Student: The target is a DUF507 domain-containing protein from an Acidobacteriota bacterium: MRPVVNGTGKRIEFLARAIVNRLEDRGLVEFRDAEAGIIVVAKALGENFAAVEAIEQEARQRLSDRATDHQIEEEMRRIASEKNFIL

The starting design is an 86-residue minibinder: SEEFAELAREMARNADDPAKMREIFQRALSLAREEIESDPELDLDRLVDDFANIFRLWLLMLQEEYGEEAIGARVPERAKRRLLAQ

How does it sit?

Tutor: Binder helix 3 lies along nonpolar target residues, including I19, V29 and F31. Helix 2 meets target N48, F49 and the C-terminal tail, while a binder loop pairs with the backbone of target E30 and R32. All structures and binding effects here are computed, so experiments might show something different.

Student: What happens with R22W and Y66L together?

Tutor: Binder R22, in helix 2, grazes target I86; Y66, in helix 3, touches target V40 and A44 and hydrogen-bonds to E47. Computed binding is essentially unchanged, so the start is retained. Neither new residue holds a steady contact, suggesting the old ones are dispensable here.

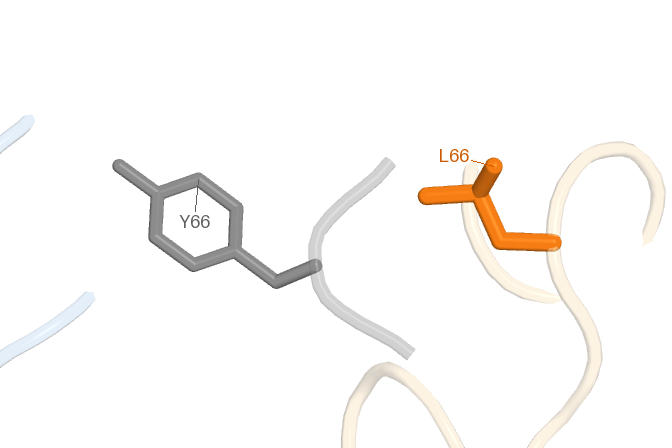
Y66L with the old binder overlaid on the new pose, old side chain gray and new orange; target residues, otherwise blue, are too distant to appear. Here and below, any dashes link polar atoms that lie close in one sampled model; a bond that most other predictions lack is treated as absent in the text.

Student: And R33Y, in helix 2?

Tutor: Binder R33 rests against target F49. Predicted affinity is about the same, and arginine stays. Tyrosine touches target I12, N48 and F49, hydrogen-bonding to N48 and the L45 backbone, but contacts lost elsewhere may offset this.

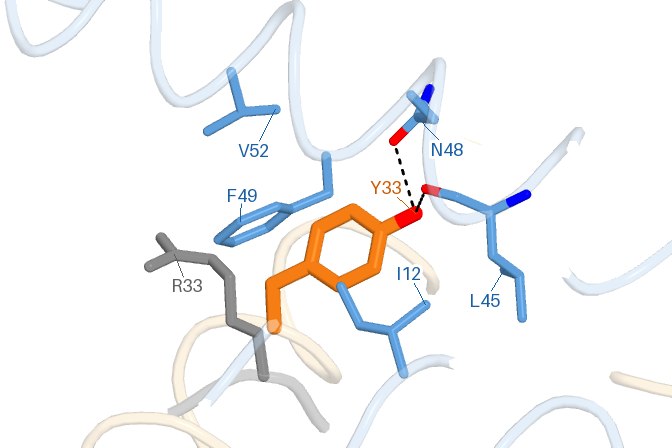
R33Y beside target I12, L45, N48 and F49.

Student: What about L29F, a turn away?

Tutor: Binder L29 touches target N48. The substitution is computed to be strongly unfavorable and is dropped. Phenylalanine also reaches target A44 and L45, while helix 3 loses packing against target L15 and R22. The ring's bulk may shift the binder.

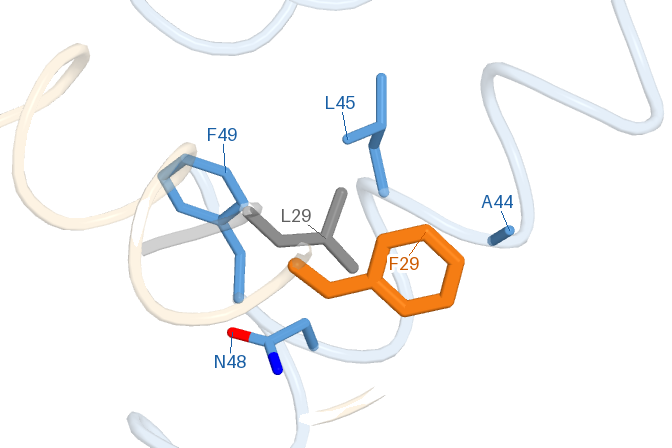
L29F near target A44, L45 and N48.

Student: What does L59R do in helix 3?

Tutor: Binder L59 sits against target V29 and F31. Computed binding goes down sharply, so leucine stays. Arginine finds no lasting partner, probably because its charge suits this nonpolar patch poorly.

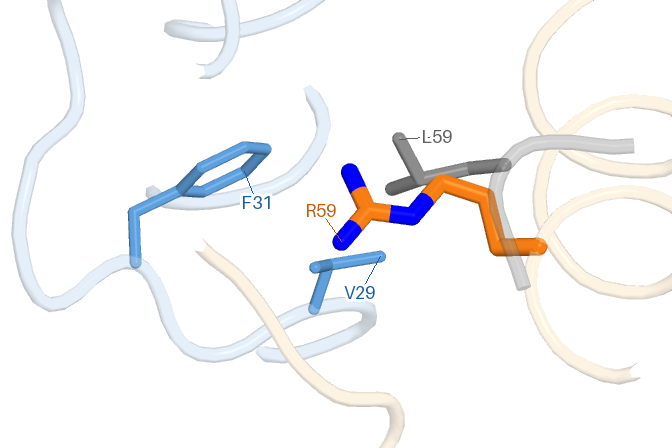
L59R near target V29 and F31, with the old binder overlaid on the new pose.

Student: And L59V, at that same patch?

Tutor: Predicted affinity hardly moves, and the start remains the best design so far. Valine keeps target F31 but loses V29, so a smaller hydrophobic side chain appears sufficient.

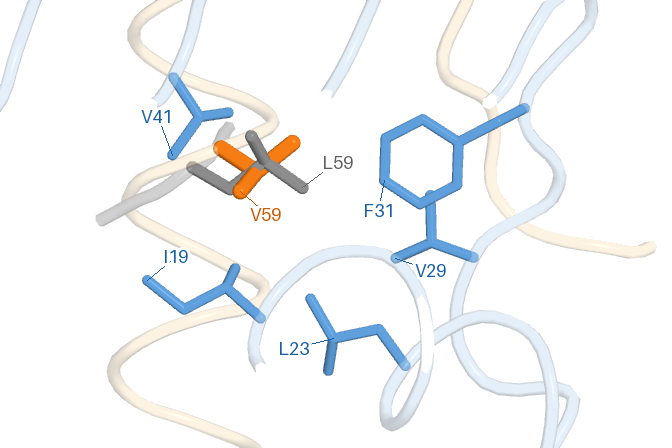
L59V among target I19, V29, F31 and V41.

Student: How does R33M fare?

Tutor: Replacing the arginine beside target F49 this way is predicted to destabilize the complex, and is not kept. Methionine touches target I12 and F49, while binder Y66 loses its hydrogen bond to target E47. Unlike arginine and tyrosine, methionine has no side-chain hydrogen-bond donor, which may matter here.

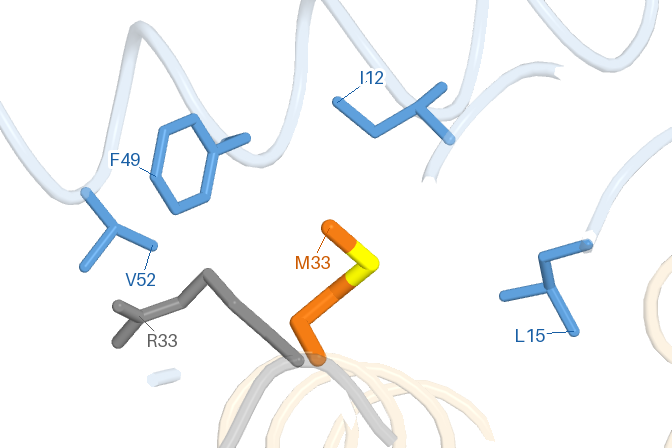
R33M near target I12, L15 and F49.

Student: What about Q26I, in helix 2?

Tutor: Binder Q26 hydrogen-bonds to target N48 and touches F85, I86 and L87. Predicted affinity is lower, so glutamine stays. Isoleucine retains only target I86; the missing hydrogen bond and reduced tail contact are likely costs.

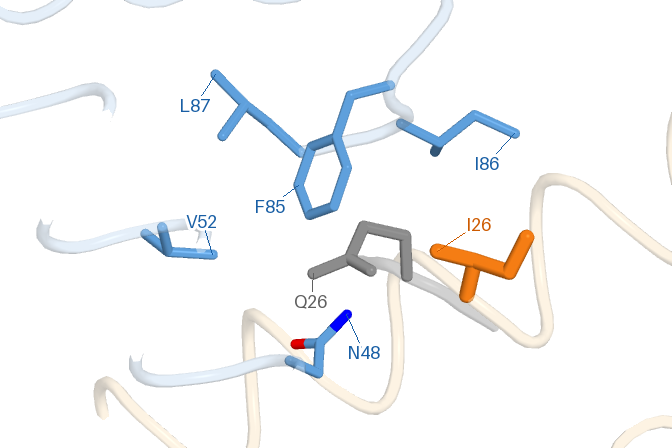
Q26I with target N48, F85, I86 and L87.

Student: And A52V, in helix 3?

Tutor: Binder A52 only brushes target L23, R26 and L28. Computed binding goes up, making this the best design so far. Valine settles against target R22, plausibly filling spare room, though contacts also shift elsewhere.

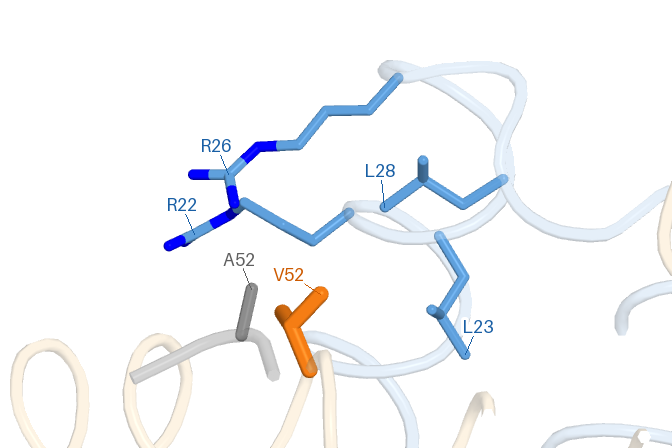
A52V beside target R22, L23, R26 and L28.

Student: What if L29Y and A73F are added?

Tutor: Binder L29 contacts target N48, and A73, in the loop, contacts target F31. Predicted affinity is much lower, and both are dropped. Tyrosine meets target L45, N48 and F49; phenylalanine meets V29 and F31. Given L29F, a ring at binder position 29 is the likelier culprit, but this trial cannot separate them.

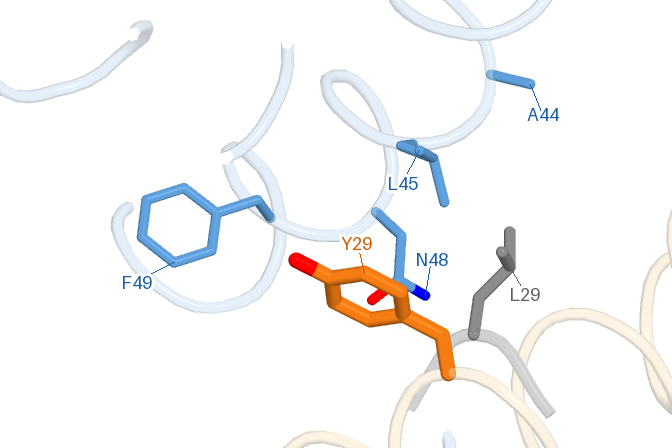
L29Y near target L45, N48 and F49.

Student: How about E34R, in helix 2?

Tutor: Binder E34 has no consistent target partner. The substitution is predicted to stabilize the complex and is carried forward with A52V. Arginine lies against target L87 and hydrogen-bonds to its backbone, probably helping secure the tail.

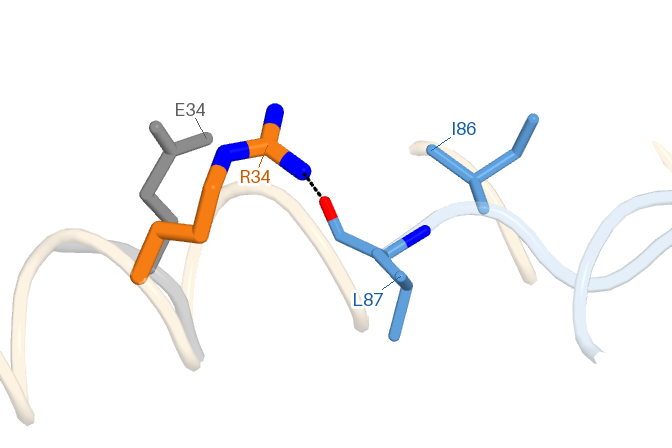
E34R with target I86 and L87.

Student: And R33I, next door?

Tutor: In the best design so far, binder R33 touches target N48, F49 and V52, hydrogen-bonding to N48 and the I86 backbone. Computed binding goes down steeply, so arginine stays. Isoleucine contacts target I12, L45 and F49 without those bonds, and binder R34 loses its packing on target L87. Greasy contact apparently cannot replace this polar network.

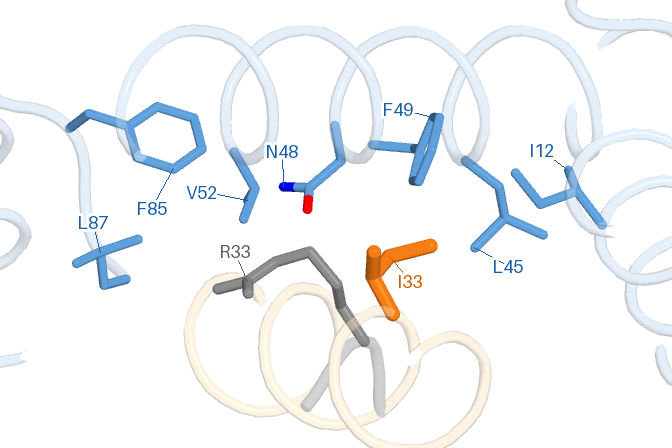
R33I among target I12, L45, N48, F49 and L87.

Student: What does R56K do in helix 3?

Tutor: Binder R56 leans on target L23 and L28. The change is computed to be roughly neutral and is not adopted. Lysine touches target L28 and V29, its hydrocarbon stem presumably doing similar work.

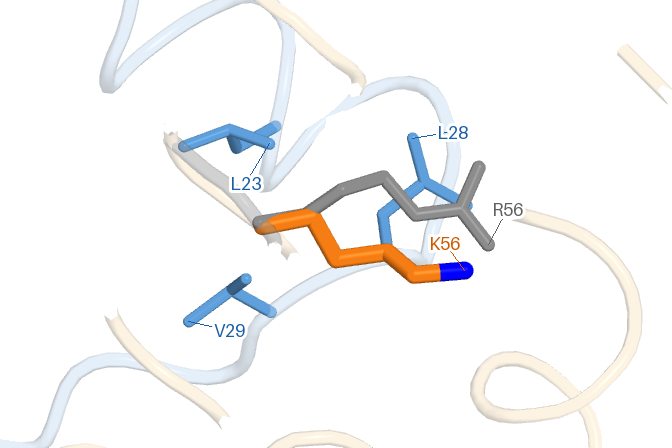
R56K beside target L23, L28 and V29.

Student: And V48A with F51L, in the same helix?

Tutor: Binder V48 touches target A18, I19 and R22; F51 touches target I19 and L45. Predicted affinity is higher, and both join the best design so far. Alanine keeps valine's partners, leucine meets target L15 and I19, and binder D45 gains target F14. Smaller side chains may let the helix seat better, though neither substitution can be credited alone.

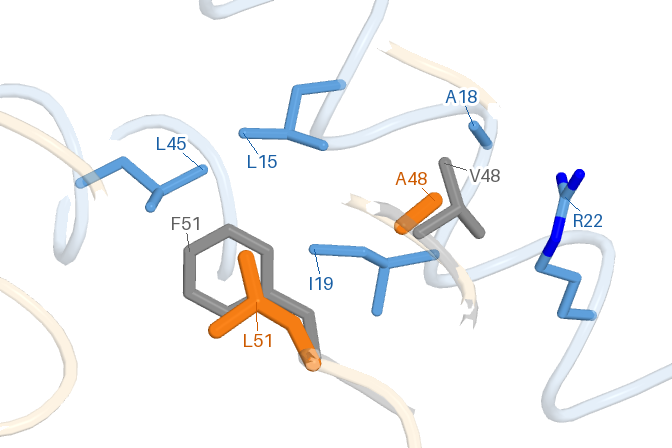
V48A and F51L with target L15, A18, I19, R22 and L45.

Student: What about A73Y?

Tutor: Binder A73 rests on target F31. Computed binding stays about level, and alanine remains. Tyrosine adds target V29 while binder L59 loses it, possibly an even trade.

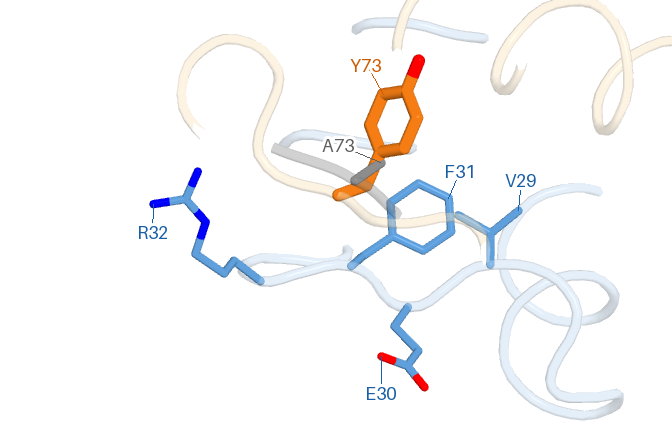
A73Y near target V29, E30, F31 and R32.

Student: How does S30L fare in helix 2?

Tutor: Binder S30 touches target I86 and hydrogen-bonds to its backbone and to N48. The substitution is computed to be unfavorable and is dropped. Leucine contacts target I86 and L87 but lacks serine's hydroxyl, and binder R33 loses target N48. Those broken hydrogen bonds probably explain it.

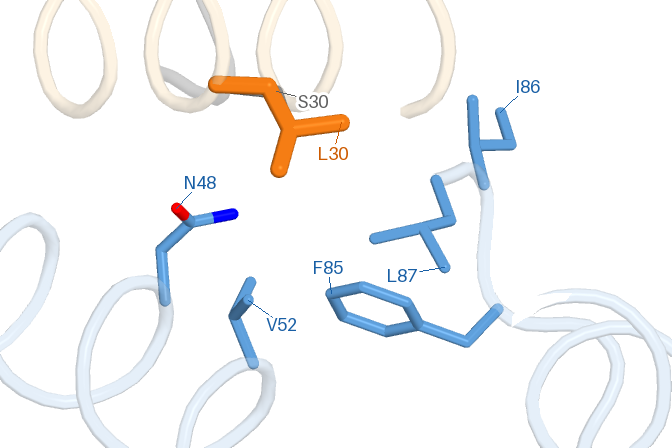
S30L with target N48, I86 and L87.

Student: And E69D, in the loop?

Tutor: Binder E69 forms a salt bridge with target R32. Predicted affinity is similar, so glutamate stays. Aspartate keeps the bridge and adds a backbone hydrogen bond, suggesting either acid serves.

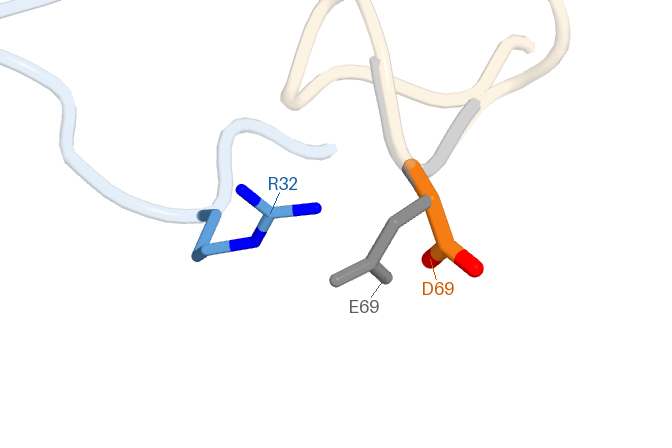
E69D beside target R32.

Student: Which design ranks highest overall?

Tutor: The one carrying E34R, V48A, F51L and A52V, with a confidently modelled interface and much higher predicted affinity than the start: SEEFAELAREMARNADDPAKMREIFQRALSLARREIESDPELDLDRLADDLVNIFRLWLLMLQEEYGEEAIGARVPERAKRRLLAQ

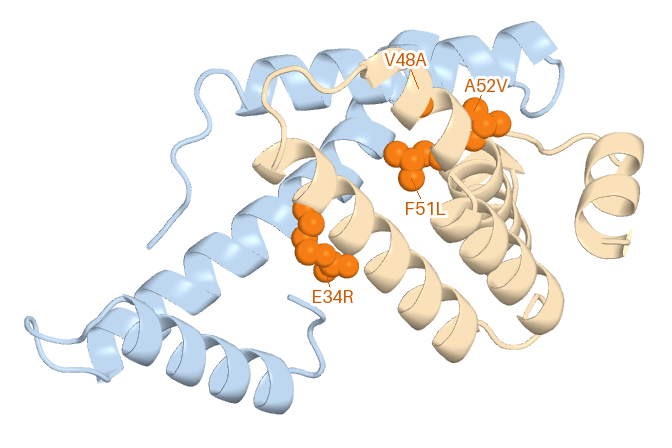
The final complex, target pale blue and binder pale orange, with side chains that differ from the start as orange spheres.

Student: So what does this target want from a binder?

Tutor: Along binder helix 3, the predictions favor modest hydrophobic side chains: A48 with L51 around target I19, V52 against target R22, and leucine or valine at 59 against target F31. The modelled interface also pairs binder D45 and D49 with target R22, and an acid at 69 with target R32.

Along helix 2, they favor hydrogen bonding toward target N48 and the tail, with serine at binder position 30 and arginine at 33 and 34. In the starting design, glutamine beats isoleucine at 26, and tyrosine is tolerated at 33. They disfavor aromatic rings at 29, arginine at 59, and purely nonpolar replacements at 26, 30 and 33, even when these reach new target residues.